# Mutations at the interface of a minibinder and an Archangium DUF4240 protein

The target was a DUF4240 domain-containing protein from Archangium, possibly a single domain of it. Its site spanned helices and loops, mixing acidic side chains with aromatic and aliphatic patches. All structures and binding effects described here were computed, and none was measured in an experiment.

Target sequence: MSQDDIAPWFWEVIERCKPSLATLSEWLESAKREDVENFQRFYLDAATCVAEAWNGPVVDGIEFSEDSTEDFTAWVVSQGRSVWQQAVDSSANQEALVREYWRVSEGEPSAYVAWSTEGVRGEYAGYLAPEAIAHAVYERRFGEDLLDVLAG

Starting 93-residue minibinder: GLTRRQFLSIVDFLLRQRLAELEEGADPEDRARIEELLALIKEFFRRSPQGDDEEAFNAVVDEVEERLPDIVEAAIQAARRFGPFGDRYEAFR

In silico complex, binder last:
Amino acid sequence: MSQDDIAPWFWEVIERCKPSLATLSEWLESAKREDVENFQRFYLDAATCVAEAWNGPVVDGIEFSEDSTEDFTAWVVSQGRSVWQQAVDSSANQEALVREYWRVSEGEPSAYVAWSTEGVRGEYAGYLAPEAIAHAVYERRFGEDLLDVLAG
Amino acid sequence: GLTRRQFLSIVDFLLRQRLAELEEGADPEDRARIEELLALIKEFFRRSPQGDDEEAFNAVVDEVEERLPDIVEAAIQAARRFGPFGDRYEAFR
């Protein structure tokens, strides 16, 4: 259980910025290098907690692929600490959240990627999610692949 | 990795930017064309909760490419910066 390993300031950033990806990108542009690194680390850790509690269920006859599971878990983290806690606490909560995820992303691409893309710089077009845009901002500011940095 | 739904969200983003950049007095057909493509993407997201309908995905991308090929090219370039999805997309084609 790694719930206590996720610093409270991570959730504060999520809450302050959501649902605006533009606002998050502005924070990442001005944050200390190590805070961008830790933001990404905490996001991935939070998503892993959800994935570990998930155990690959079938919801309404639909089985989740690895990629679809990654998308769902990233969405859960993007919704903030309260929704994340529900998902981690119980697989039954995750089934309900899957139905909400499907409902909110029905016909709405930005809801599928979690947050509004309004005002996002065009150079970040390949990174339209909170977990992805940190990678893009890091590479632009520091010239390194953030996932490689976190692995090292 | 970058999923088909994520790729179409890039296309949707670029189309919305193009729509916002249309000048006053632009040909109404230009606006309608973009709005029609946005509607196709919306329908894909409505129909495919997992994004695993490859035929529907390809049909949408083909229609965008037919009508606004520079949007698809820009989306592929954007996706390449997110690692190998861009390469896998080209393999799908």

The binder initially met the target through helices 1, 2 and 4 and nearby loops. Each variant was made from the best design so far, the baseline, and compared with it. Mutations always refer to the binder.

## The target surface around Pro109 and Tyr127

The first variant was S9A+Q17E+R81K. In binder helix 1, Ser9 grazed target Pro109, Val113 and Leu128, and Gln17 grazed target Val120 and Gly122; in helix 4, Arg81 made a backbone hydrogen bond to target Tyr127. Predicted binding was weaker. Ala9 and Glu17 remained marginal, while Lys81 only brushed target Glu123 and Glu139. Losing the Tyr127 bond without compensation may explain the decline.

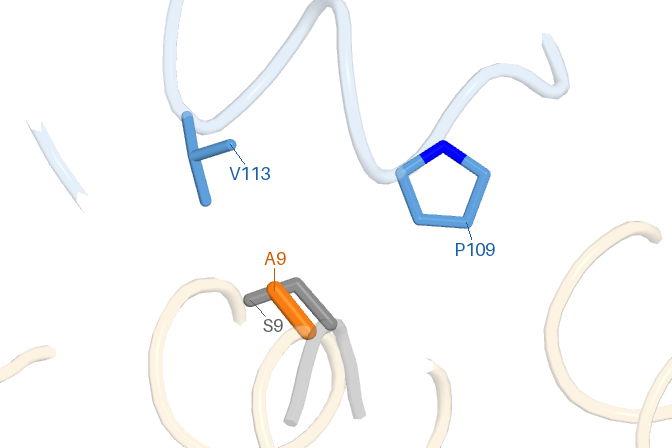
S9A beside target Pro109 and Val113, with the old side chain in gray, the new one in orange and target residues in blue. In every panel, a dashed line is a polar contact in that particular model; a bond that most other predictions lack is treated as absent in the text.

D12A+F45R+Q50G altered binder Asp12, which lay against target Pro109; Phe45 in helix 2, which covered target Gly107, Pro109 and Tyr112; and loop residue Gln50, which met target Ile62 and Phe64 and hydrogen-bonded to Ser68. The variant scored far below the baseline and could not be placed reliably. Putting a charge on a nonpolar patch while trimming other contacting side chains probably removed too much support.

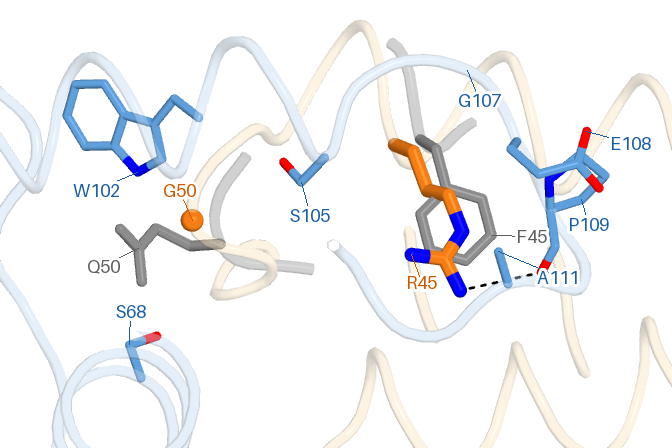
F45R and Q50G with target Ser68, Trp102, Gly107 and Pro109.

In I10L+K42E+F82I, binder Ile10 had touched target Ala125 and Gly126, Lys42 had rested on target Gly107 and paired with Glu108, and Phe82 had contacted target Tyr127 and Ala132. This variant was predicted to bind far worse, with no dependable pose. Charge reversal beside target Glu108 was one plausible cause.

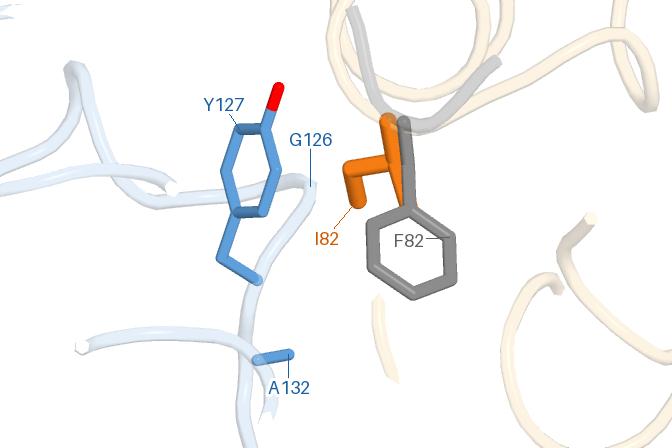
F82I, laid onto the earlier design's pose, near target Gly126, Tyr127 and Ala132.

R5Y+K42F+R46S replaced binder Arg5, Lys42 and Arg46, which met target Tyr112, Gly107 and Glu108, and Glu106, respectively. Predicted binding was much weaker, and the arrangement of the complex was uncertain. Stripping positive charge from a binder facing an acidic surface may have been costly.

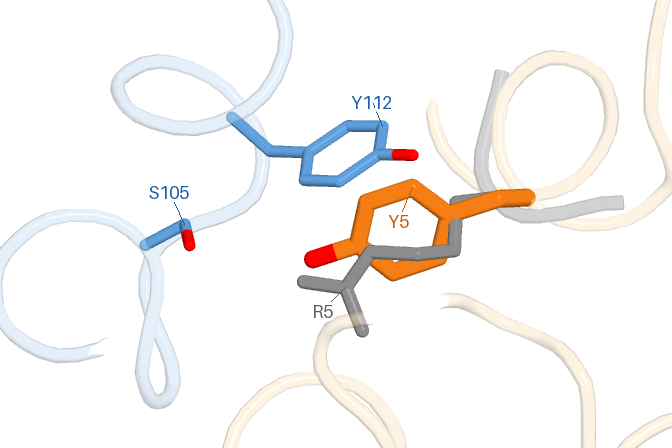
R5Y, superimposed on the earlier design's pose, with target Ser105 and Tyr112.

## Binder helix 1 and its neighbours

R5K+F13E+F45V changed binder Arg5 and Phe45, both against target Tyr112, and Phe13, which nestled among target Thr117, Val120, Gly122, Ala125 and Leu128. It scored far below the baseline, without a trustworthy placement. A carboxylate is costly to bury in such a nonpolar pocket, and valine probably covered less than Phe45 had.

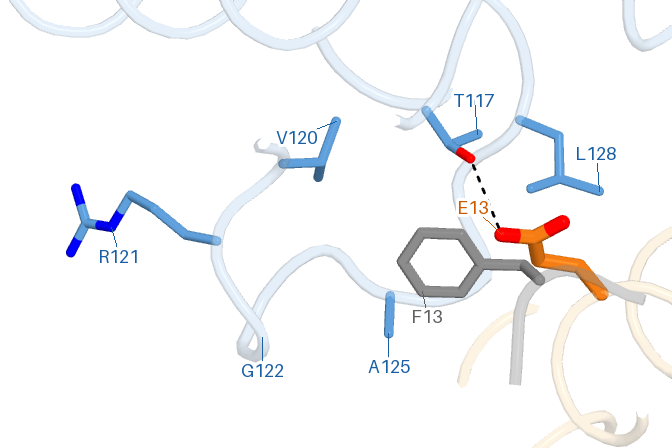
F13E among target Thr117, Val120, Gly122, Ala125 and Leu128.

R5L+Q6H+F13M revisited binder Arg5 at target Tyr112 and Phe13 in its pocket, and replaced Gln6, which hydrogen-bonded to target Asp71. The variant was predicted to bind much worse, and its position was unresolved. Methionine preserved hydrophobicity, so the ring's shape may have mattered, although the accompanying mutations could equally have been responsible.

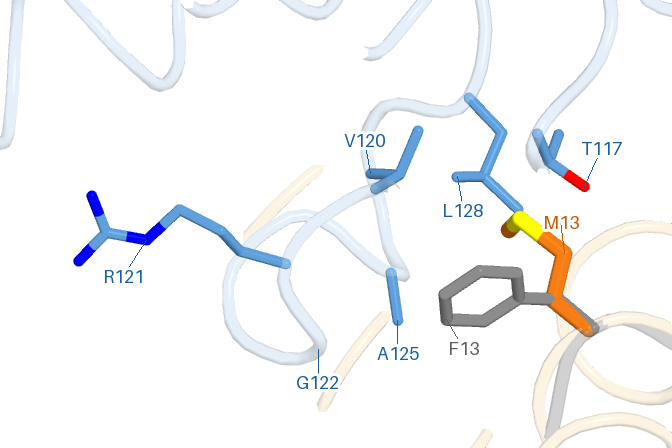
F13M, overlaid on the earlier design's pose, with target Thr117, Val120, Ala125 and Leu128.

With D12G+K42Y+R81W, the contacts at stake were binder Asp12 on target Pro109, Lys42 on target Gly107 and Glu108, and Arg81 on target Tyr127. Predicted binding was far weaker, and no convincing pose emerged. Glycine may have loosened helix 1, while tyrosine could not form the salt bridge.

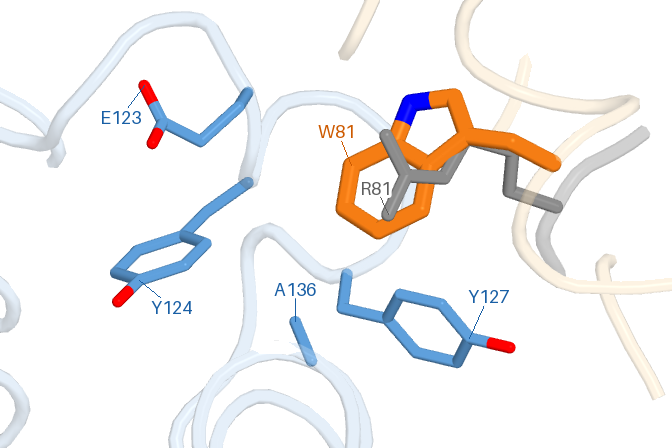
R81W near target Glu123, Tyr124, Tyr127 and Ala136.

## Binder positions 12 and 82 and their surroundings

D12A+K42G+A74D shortened binder Asp12, at target Pro109, and Lys42, at target Gly107 and Glu108, and added charge at Ala74, which had no steady target contact. The result scored far below the baseline and lacked a reliable docking position. Loss of the salt bridge, or a less stable helix 2, may have contributed.

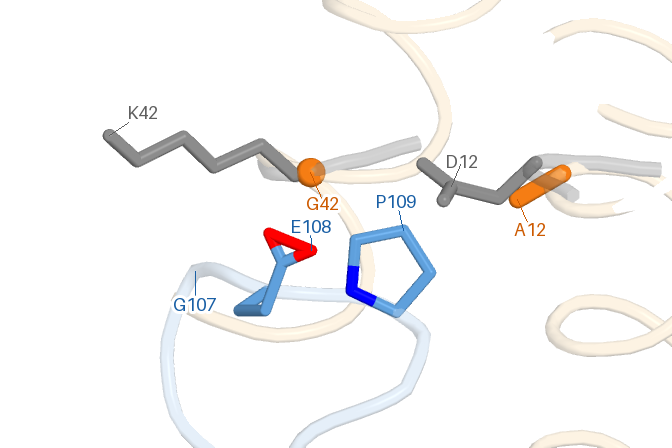
K42G and D12A opposite target Gly107, Glu108 and Pro109.

In Q17E+S48R+F82R, binder Gln17 had skimmed target Val120 and Gly122, loop residue Ser48 had made no lasting contact, and Phe82 had lain against target Tyr127 and Ala132. The variant was predicted to bind better and became the baseline, with all its mutations retained. Arg48 formed a salt bridge with target Asp60 and lay against Ile62 and Trp102. Arg82 kept the backbone hydrogen bond to target Tyr127 and packed against that residue and Gly126, while Glu17 remained peripheral. Binder Ile41 also reached target Pro109, and Gln50 traded a hydrogen bond with target Ser68 for one with Trp102. The new charge pair was a likely contributor, though it was not tested alone.

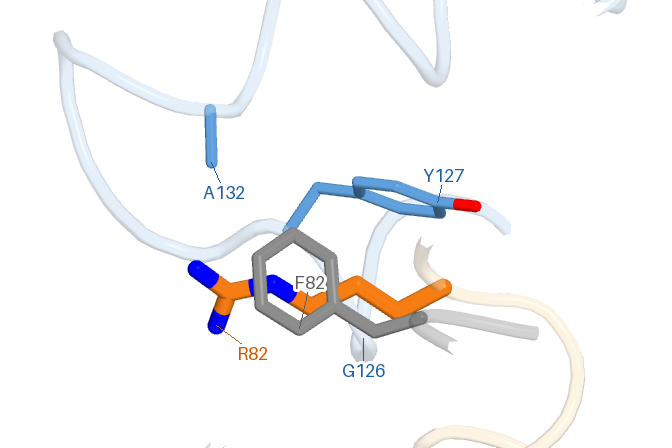
F82R beside target Gly126, Tyr127 and Ala132.

D12R+F45Y+R82K changed binder Asp12 at target Pro109, Arg82 at target Gly126 and Tyr127, and Phe45, which now added a backbone hydrogen bond with target Gly107 to its packing. Predicted binding was much weaker, with no credible pose. Two substitutions were conservative, so either these sites were exacting or the charge reversal at position 12 was disruptive.

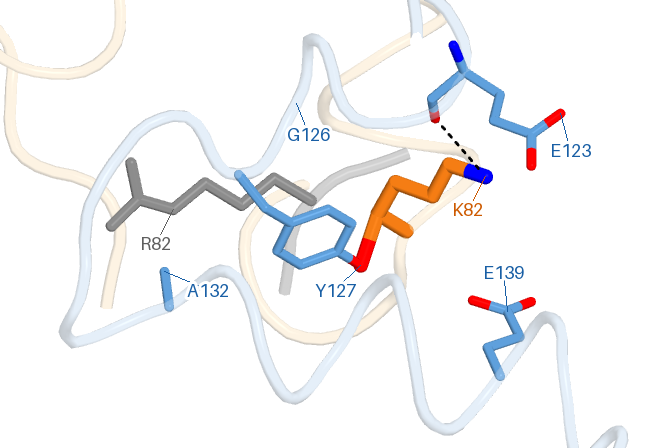
R82K with target Glu123, Gly126, Tyr127, Ala132 and Glu139.

## The binder loop at position 48 and helix 4

D12R+R46K+R48M affected binder Asp12 on target Pro109, Arg46, now only brushing target Glu106 and Gly107, and Arg48, paired with target Asp60. It scored far below the baseline and could not be positioned with confidence. Methionine could not preserve the salt bridge, but D12R, shared with the preceding variant, was also suspect.

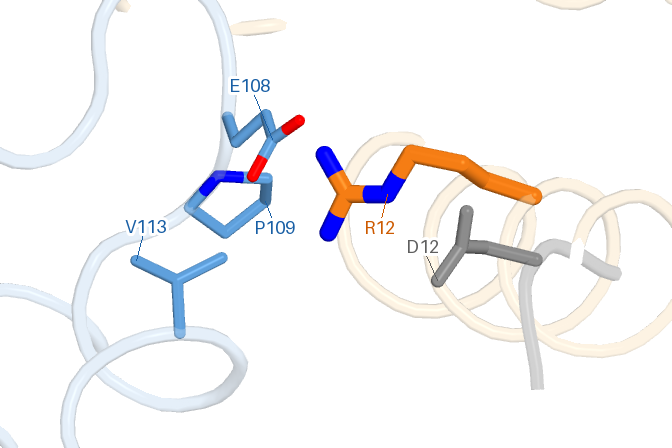
D12R near target Glu108, Pro109 and Val113.

R81K+E90R+F92L lay entirely in binder helix 4, where Arg81 made a backbone hydrogen bond to target Tyr127 and neither Glu90 nor Phe92 had a persistent target contact. Predicted binding was stronger, and this variant became the baseline. Arg90 formed salt bridges with target Glu66, Asp67 and Glu70, Leu92 settled against target Leu44, Leu147 and Ala151, and Lys81 rested on target Tyr127. Binder Arg82 left that tyrosine and paired with target Glu131. Binder Gly1 gained a backbone hydrogen bond to target Asp67, although binder Asp87 came unfavourably close to the same carboxylate. Matching the acidic cluster and the nonpolar patch probably mattered more than R81K, which had also appeared in the lower-scoring first variant.

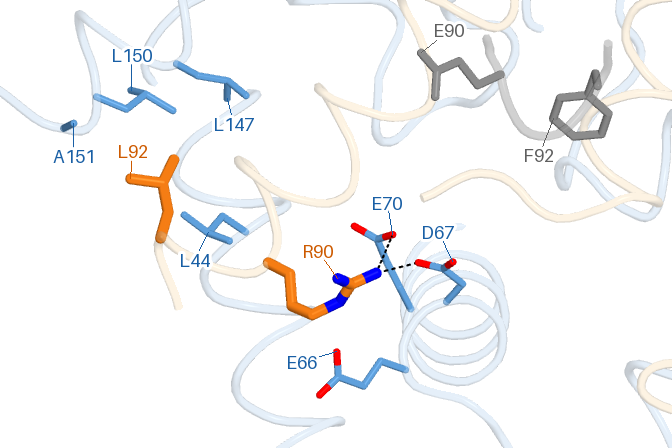
F92L and E90R, with the old binder laid onto the new pose, beside target Leu44, Glu66, Asp67, Glu70, Leu147 and Ala151.

K42V+R48A+L92Y replaced binder Lys42 and Arg48, partners of target Glu108 and Asp60, and Leu92 on the target's Leu44 patch. The variant was predicted to bind worse. Val42 kept only its packing on target Gly107, Ala48 lost steady contact, and Tyr92 still met target Leu44 and Leu147 but touched Leu150 instead of Ala151. The missing salt bridges offered the simplest explanation.

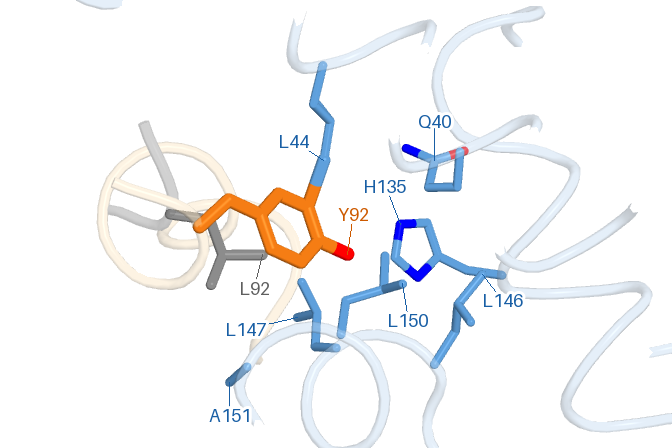
L92Y with target Leu44, Leu147, Leu150 and Ala151.

Before S9G+R48F+Y89N, binder Ser9 hydrogen-bonded to the backbone of target Pro109, Arg48 paired with target Asp60, and Tyr89 bonded to the backbone of target Leu44 while packing against it and Leu147. This variant scored below the baseline. Gly9 merely grazed the target, Phe48 found no stable partner, and Asn89 retained only the packing on target Leu44. Binder Lys42 also lost its salt bridge, suggesting that the loosening spread beyond the mutated sites.

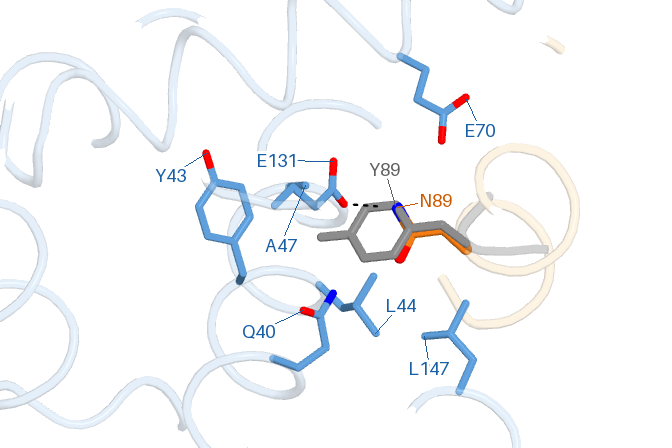
Y89N near target Tyr43, Leu44, Glu70 and Leu147.

## The aromatic and basic residues of binder helices 2 and 4

G1F+F45R+F85L changed binder Gly1, bonded to target Asp67; Phe45, on target Gly107, Pro109 and Tyr112; and Phe85, on target Tyr127, Ala132, His135 and Leu147. Predicted binding was far weaker. Phe1 made no steady contact, whereas Leu85 kept the same partners. Arg45 hydrogen-bonded to the backbone of target Pro109 and still packed there, but left Gly107 and Tyr112, and binder Ile41 and Lys42 lost interactions too. Disruption along helix 2 therefore seemed the likeliest cause.

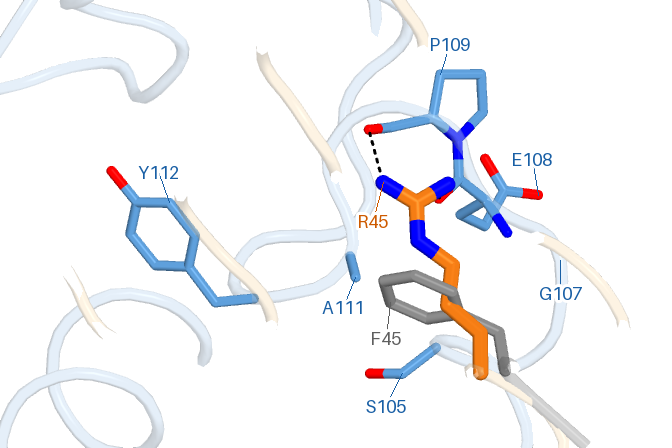
F45R with target Gly107, Glu108, Pro109 and Tyr112.

In R82Y+R88L+L92M, binder Arg82 had paired with target Glu131, Arg88 with target Asp145 and Asp148, and Leu92 had occupied the target's Leu44 patch. The variant was predicted to bind far worse. Tyr82 lay against target Tyr127 and Ala132, but Leu88 and Met92 held no steady contacts. Without its salt bridges, this part of helix 4 probably lost its hold.

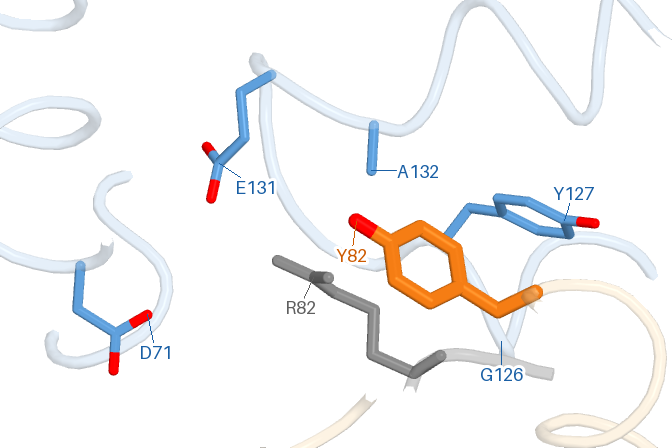
R82Y near target Gly126, Tyr127, Glu131 and Ala132.

## What the target favoured

The best design carried Q17E+S48R+R81K+F82R+E90R+F92L. It was predicted to bind far better than the starting design, and its interface was modelled with confidence.

Final sequence: GLTRRQFLSIVDFLLRERLAELEEGADPEDRARIEELLALIKEFFRRRPQGDDEEAFNAVVDEVEERLPDIVEAAIQAARKRGPFGDRYRALR

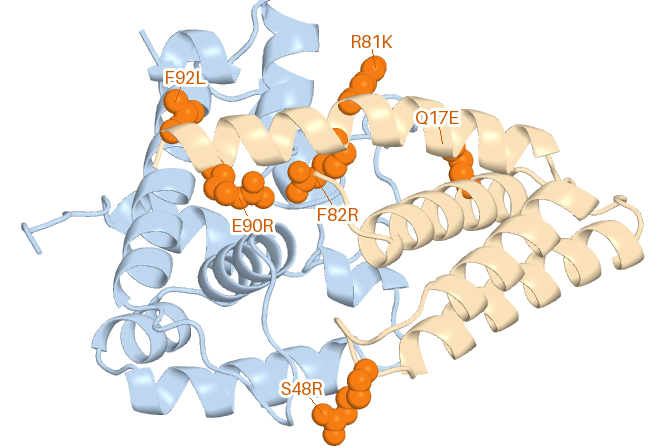
The final complex, with the target in pale blue, the binder in pale orange and side chains that differ from the start as orange spheres.

Because mutations always came in groups, preferences at single positions remained inferences. The predictions favoured positive binder side chains facing the target's acids: Lys42 at Glu108, Arg48 at Asp60, Arg82 at Glu131, Arg88 at Asp145 and Asp148, and Arg90 at Glu66, Asp67 and Glu70.

They also favoured well-fitted hydrophobic side chains: binder Phe13 in the pocket around target Val120 and Leu128, Phe45 over target Pro109 and Tyr112, Phe85 by target Tyr127 and His135, and Tyr89 and Leu92 on target Leu44 and Leu147. Binder Arg5, Ser9 and Asp12 were best retained beside target Tyr112 and Pro109. The predictions argued against neutralising or reversing the paired charges, placing charge at binder positions 13 or 45, and introducing glycine into the contacting helices.